# Nanobody design against an Alphaproteobacteria transcriptional regulator

Target, a transcriptional regulator from Alphaproteobacteria (possibly one domain of it): MPTNPEYVDWIVDQLSDFADVTTKRLFGGHAVLKDNLNFGLIFDDELYLKADEQNLQRFKSADSQQFTYQKADKTIYVSFWTVPETVIEDIDEFALWAHDAYDAALRAKKPKKKSKSK

Starting nanobody, numbered sequentially along the chain: QVKLQQSGGGLVQPGGSLRLSCAASESIFSKNTAGWYRQAPGNQRELVATILPRGIAFYADSVKGRFTISRDNAKNTVYLQMNNLEPGDTAVYYCNLKTRDSSGQKVYYWGQGTQVTVSS

The two are predicted to dock like this:
Amino acid sequence: MPTNPEYVDWIVDQLSDFADVTTKRLFGGHAVLKDNLNFGLIFDDELYLKADEQNLQRFKSADSQQFTYQKADKTIYVSFWTVPETVIEDIDEFALWAHDAYDAALRAKKPKKKSKSK
Amino acid sequence: QVKLQQSGGGLVQPGGSLRLSCAASESIFSKNTAGWYRQAPGNQRELVATILPRGIAFYADSVKGRFTISRDNAKNTVYLQMNNLEPGDTAVYYCNLKTRDSSGQKVYYWGQGTQVTVSS
């Protein structure tokens, strides 16, 4: 289902206290990025944020749903979880969730400092 | 199983108004995103408006300022108020409800469709 462009604009605006984020079209949705690092997904008028063990509990406490897609009859689970509308509506709280999602995305990025290839 | 029953379409002259209704068989609009889509002859179905569970609404550029989506949770009904109608608004209009099943997988429900015709 296509996402309303006005929804995408709203998410970008609500993240203004965190950063001037950018978006990229994906098949079926949008990636949300800061400094070219993907920390969020917009799909079907819903926002998902990157999570790992350090920030996952807030999503589970909110009964958030994990992002999934189908590949060759398998369900693929990706470490992005829905953000409650109440959080998105609160710019200060949203900035805290976005900050922690960005940190999770940084942790998932392959460490260049530990991979010395000289 | 959720059923969506639409009403309110018809024939109207340019500049006129119509209100579409979409009633659900269960009390689920307060927890789920609802929307209106339309399909003109020979075209793909396109998004018109959505309303989030807490009431924030979004619109396609072509209808913004003329159309208003709203919801009455007590009546399990979503509405589309269409003002200042133009011939380009002629289409079959579908309401949509985006839910999830017990496993968290998305489930979409569609109304039966309502014809709106704008003609002089």

Nothing was measured in the lab; every structure and every verdict on a change was computed.

1. Y59L in CDR2 with K98R in CDR3 was predicted to be damaging. L59 kept the backbone hydrogen bond to target E6. K98 had formed salt bridges with target D44 and D45, whereas R98 bridged only D45 and hydrogen-bonded to the D44 backbone. Binder Y108 also stopped packing on D44. The bulkier arginine may have fitted this acidic loop less well, though Y59L could have contributed. The starting design remained the parent.

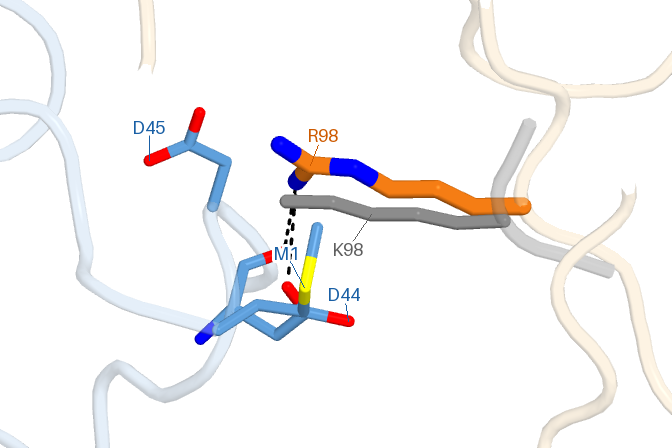
K98R near target M1, D44 and D45, with the old side chain in gray, the new one in orange and target residues in blue. In every panel, a dashed line is a polar contact in that particular model; a bond that most other predictions lack is treated as absent in the text.

2. K98H and Y108K, both in CDR3, were predicted to be highly damaging. The variant could not be placed reliably on the target. Histidine is shorter than lysine and mostly neutral, so it probably could not replace the salt bridges to target D44 and D45. Y108K also removed a ring that had lain against target M1 and D44. Neither change was kept.

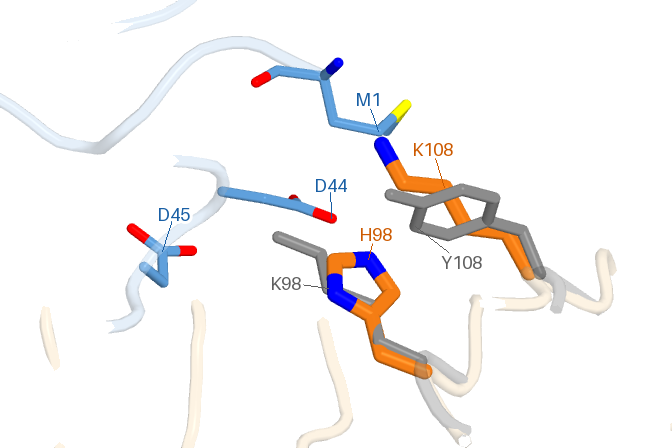
Y108K and K98H near target M1, D44 and D45, with the variant overlaid on the parent's pose.

3. The CDR3 changes S103K and Q105L were predicted to be advantageous. S103 had made no consistent contact, while K103 formed a backbone hydrogen bond to target Y77. Position 105 exchanged a hydrogen bond to target T68 for packing against T68, Y69 and T75. These strand residues offer methyl groups and a ring, which plausibly suited leucine. Both changes entered the parent, with their separate shares unknown.

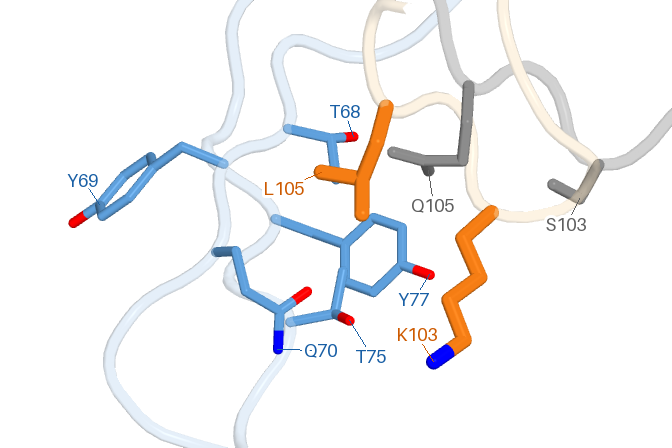
Q105L and S103K beside target T68, Y69, Q70, T75 and Y77.

4. On its own, L52D in CDR2 was predicted to be severely damaging, and it was dropped. L52 had rested against target Y7, W10 and E85; with aspartate, no dependable binding pose emerged. A carboxylate here would probably be costly to bury against aromatic rings and would be repelled by E85.

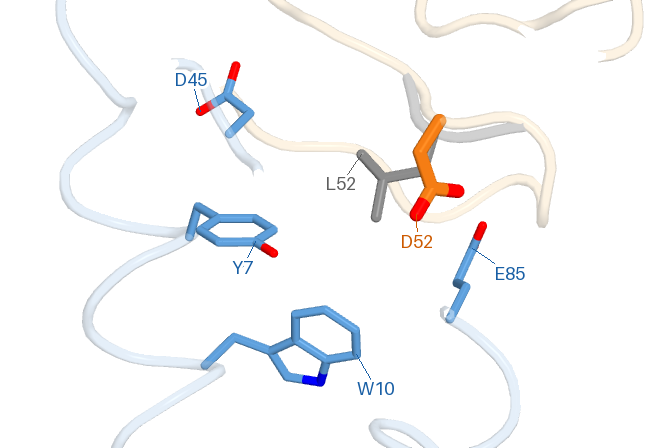
L52D near target Y7, W10, D45 and E85, with the variant overlaid on the parent's pose.

5. Pairing K103I with Y108N in CDR3 was predicted to be damaging. I103 only grazed target T75 and Y77, without the earlier backbone bond. Y108 had packed on target M1 and D44 and hydrogen-bonded to D44, but N108 merely brushed D44, and binder K98 lost its salt bridge to target D45. Asparagine was probably too small to stand in for the ring. The parent was unchanged.

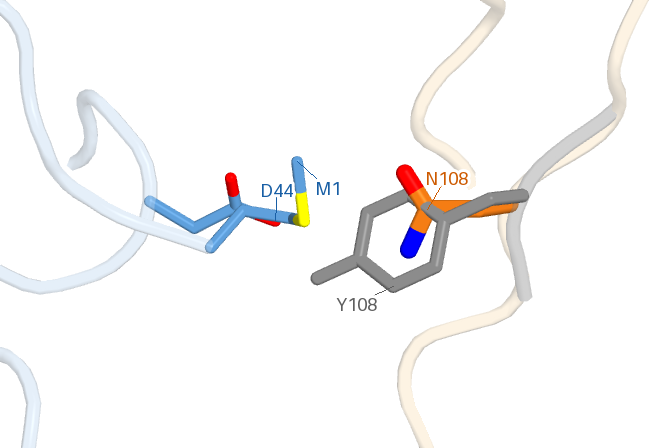
Y108N beside target M1 and D44.

6. I56N in CDR2 was predicted to be advantageous. Isoleucine had packed on target W10 and E89. Asparagine kept the W10 contact and added hydrogen bonds to target E85 and E89, while binder T50 gained packing on target D45 and binder R54 on E89. An amide that donates hydrogen bonds seems better matched than a hydrocarbon to this border between a ring and two acids. N56 was carried forward.

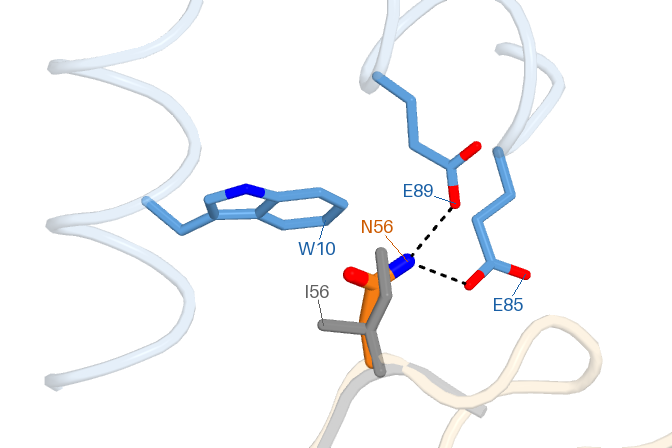
I56N among target W10, E85 and E89.

7. R54G in CDR2 with K103S in CDR3 was predicted to be damaging, so the parent stood. Glycine retained the backbone bond to target E85 but gave up arginine's packing on E85, T86 and E89 and its salt bridge to E89. Binder N56 gained a backbone bond to E85, and binder L52 lost its packing on target W10. Position 103 touched the target only lightly with either residue, making the missing arginine the likelier cause.

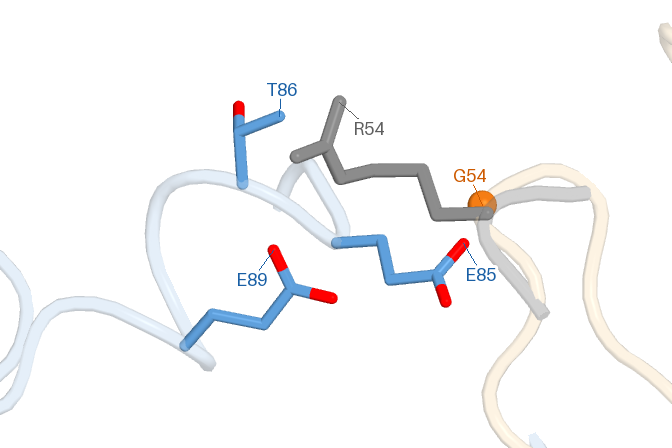
R54G beside target E85, T86 and E89.

8. Together, G104L and K106E in CDR3 were predicted to be strongly damaging. The nanobody adopted a different pose. G104 had skimmed target Q65 and T68, whereas L104 lay against target L26 and F67 and made a backbone bond with G28. K106 had bridged target D44 and E46; E106 packed on target M1 and sat near the like charge of D44. Repulsion, added bulk or both may have displaced the loop. Both changes were discarded.

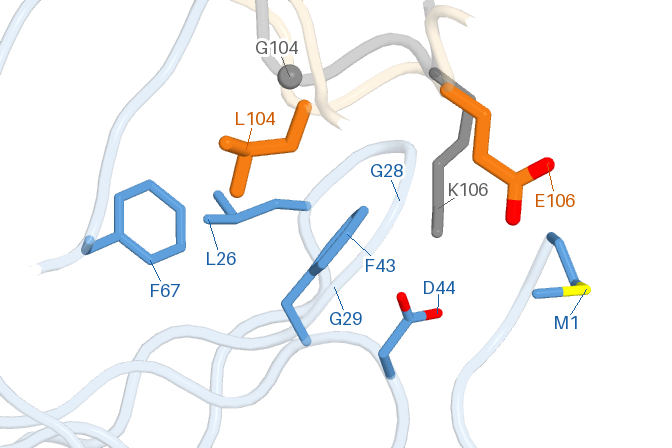
G104L and K106E near target M1, L26, G28, D44 and F67, with the parent overlaid on the new pose.

9. R54K in CDR2 plus K103T in CDR3 was predicted to be damaging and was not adopted. Lysine reproduced arginine's contacts with target E85, T86 and E89, including the salt bridge. T103 lost only faint contacts with target T68, T75 and Y77. The contacts did not clearly explain this result.

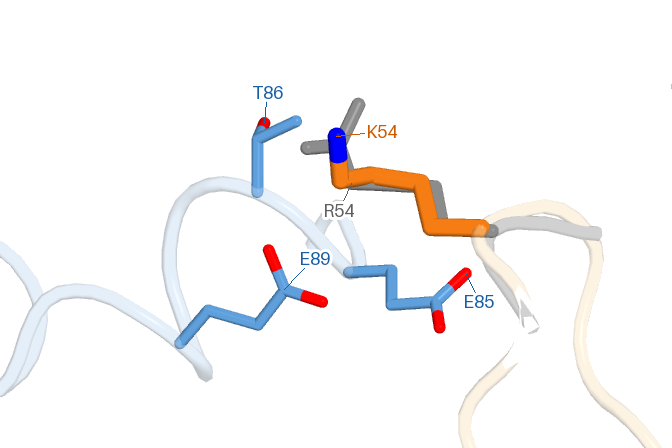
R54K beside target E85, T86 and E89.

10. The single CDR3 change R100K was predicted to be highly damaging. Lysine preserved the salt bridge to target E46 and the packing on Q65, but lost the hydrogen bond to target Y48. Positive charge alone was apparently insufficient: arginine's broad guanidinium group can engage an acid and a tyrosine hydroxyl at once. The parent kept R100.

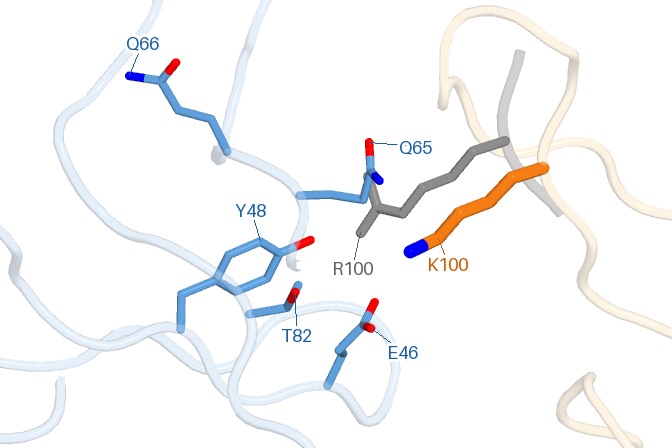
R100K among target E46, Y48, Q65, Q66 and T82.

11. A34M in CDR1 with K106V in CDR3 was predicted to be advantageous, and the pair joined the parent. Position 34 made no lasting target contact before or after. V106 packed on target D44 in place of lysine's salt bridges to D44 and E46. Binder K98 switched its bridge from D44 to E46 and bonded to the D44 backbone. Binder K103 regained its backbone bond to target Y77, while binder T50 lost contacts with target D45. Removing one lysine may have let the other settle better among the acids, although an indirect effect of M34 was also possible.

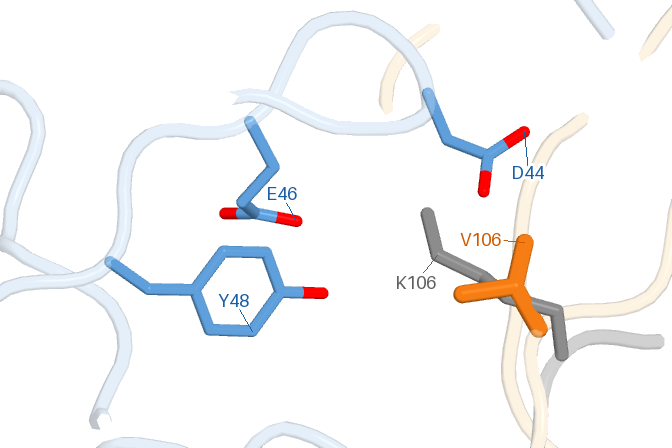
K106V near target D44, E46 and Y48.

12. For F58I in CDR2, the prediction was severely damaging. Phenylalanine had packed on target N4, E6, Y7 and W10 and made a backbone bond to N4. Isoleucine lost both N4 interactions. Farther away, binder K103 lost its bond to target Y77 and binder Y108 its packing on target D44. A flat ring probably seated the nanobody against this aromatic helix better than a branched chain could. F58 was retained.

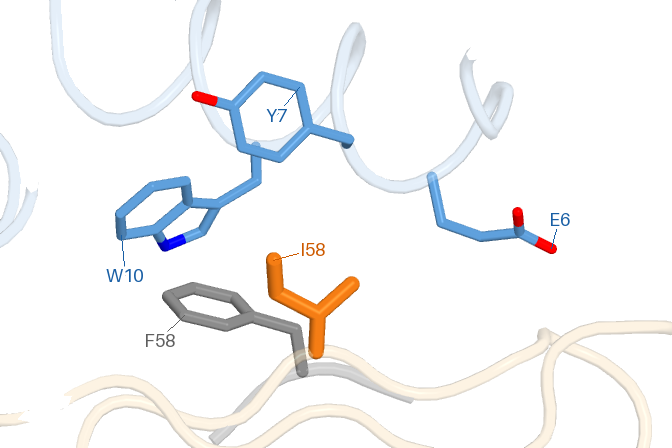
F58I near target E6, Y7 and W10, with the parent overlaid on the new pose.

13. K103F and L105P in CDR3 were predicted to be highly damaging and were rejected. F103 packed on target Y77 instead of forming the backbone bond. L105 had by now been packing on target T68, Y69 and Q70, and proline held none of those contacts. Its short, rigid ring may also have distorted the loop.

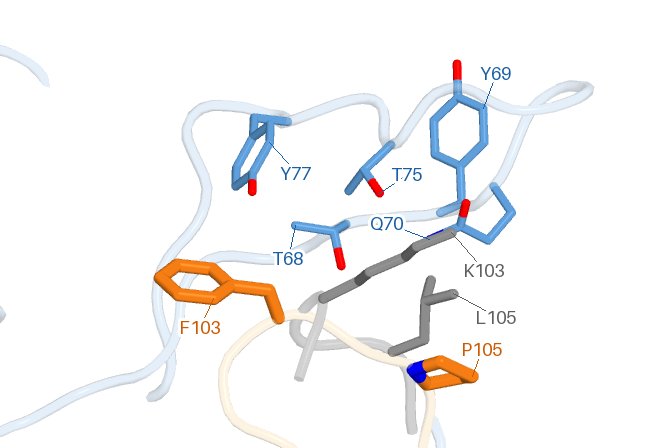
K103F and L105P beside target T68, Y69, Q70, T75 and Y77.

14. Combining R54A in CDR2 with Y108I in CDR3 was predicted to be strongly damaging. A54 still contacted target E85 but no longer reached T86 or E89. I108 kept target M1 but lost both the packing and the hydrogen bond with D44. Binder K98 moved its bridge from target E46 to D45, and binder K64 stopped packing on target E6. Each change removed a polar interaction along with contact area, so either could have mattered. The parent stayed as it was.

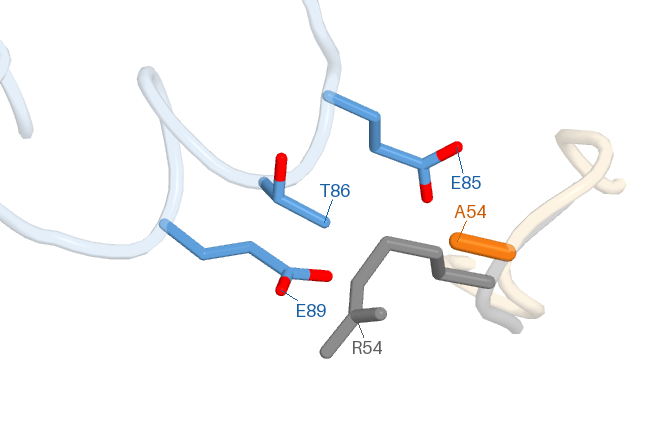
R54A beside target E85, T86 and E89.

15. T50A in CDR2 with V106K in CDR3 was predicted to be damaging. T50 had grazed target N4 and D45, and alanine grazed only D45. K106 restored its salt bridges to target D44 and E46, while binder K98 returned to bridging D44 and D45, losing E46 and the D44 backbone bond. Extra salt bridges thus brought no predicted benefit here, which fitted the reading of step 11, though T50A confounded the comparison. Neither change was kept.

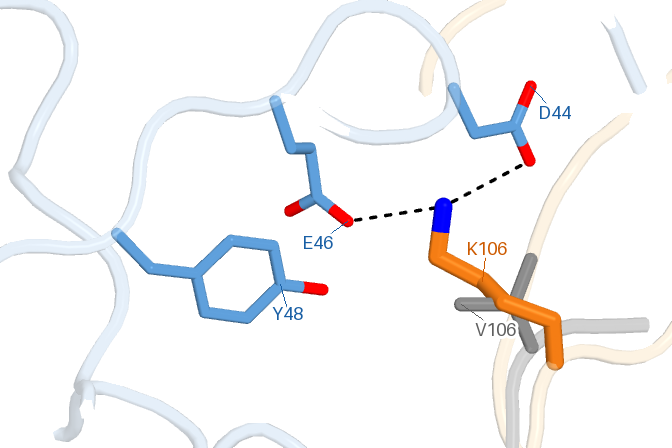
V106K near target D44, E46 and Y48.

16. K103S with V106A, both in CDR3, was predicted to be damaging, leaving the parent in place. S103 lacked the backbone bond to target Y77, and A106 only brushed target D44, where valine had packed. Binder T50 gained a hydrogen bond to target D45 and binder K98 a salt bridge to D44, but these apparently did not offset the loss of close fit.

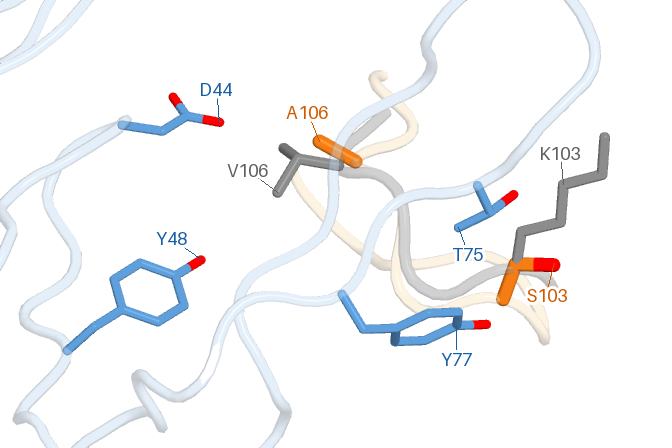
K103S and V106A near target D44, Y48, T75 and Y77.

The best design came from step 11 and carried A34M, I56N, S103K, Q105L and K106V. It was predicted to be far better than the start, with a confidently modelled interface.

Final sequence: QVKLQQSGGGLVQPGGSLRLSCAASESIFSKNTMGWYRQAPGNQRELVATILPRGNAFYADSVKGRFTISRDNAKNTVYLQMNNLEPGDTAVYYCNLKTRDSKGLVVYYWGQGTQVTVSS

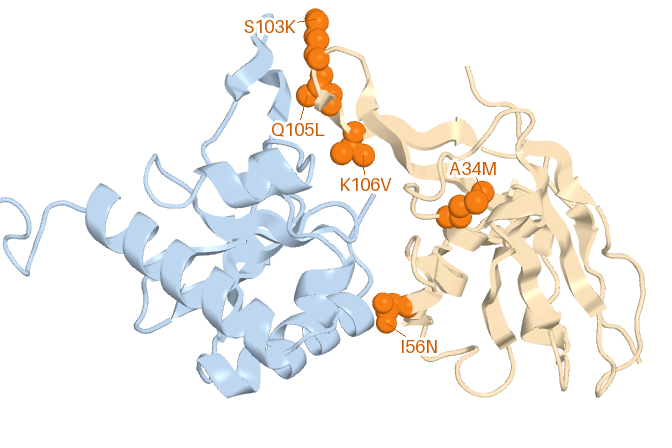
The final complex, with the target in pale blue, the binder in pale orange and the side chains that differ from the start as orange spheres.

On the target's helices, the predictions favored hydrophobic CDR2 residues against the aromatic patch, with L52 at target W10 and the F58 ring at target Y7 and W10. At target E85 and E89 they favored hydrogen-bond donors: N56 and, less certainly, R54. Binder Y37, L47, K64 and W110 supplied untested framework contacts with target M1, N4 and E6.

At the target's acidic D44–E46 stretch, the predictions favored precisely placed charge in CDR3. Binder R100 engaged target E46 and Y48, alongside binder K98, a nonpolar V106 and a Y108 ring spanning target M1 and D44. Binder L105 covered target T68–Q70, and K103 lay by target Y77. Apart from R100, these CDR3 preferences rested on paired changes.

The clearest things to avoid, by prediction, were aspartate at binder position 52, isoleucine at 58 and lysine at 100. Paired changes also argued against shortening binder R54, replacing Y108, or introducing bulk at 104, proline at 105 or an acid at 106.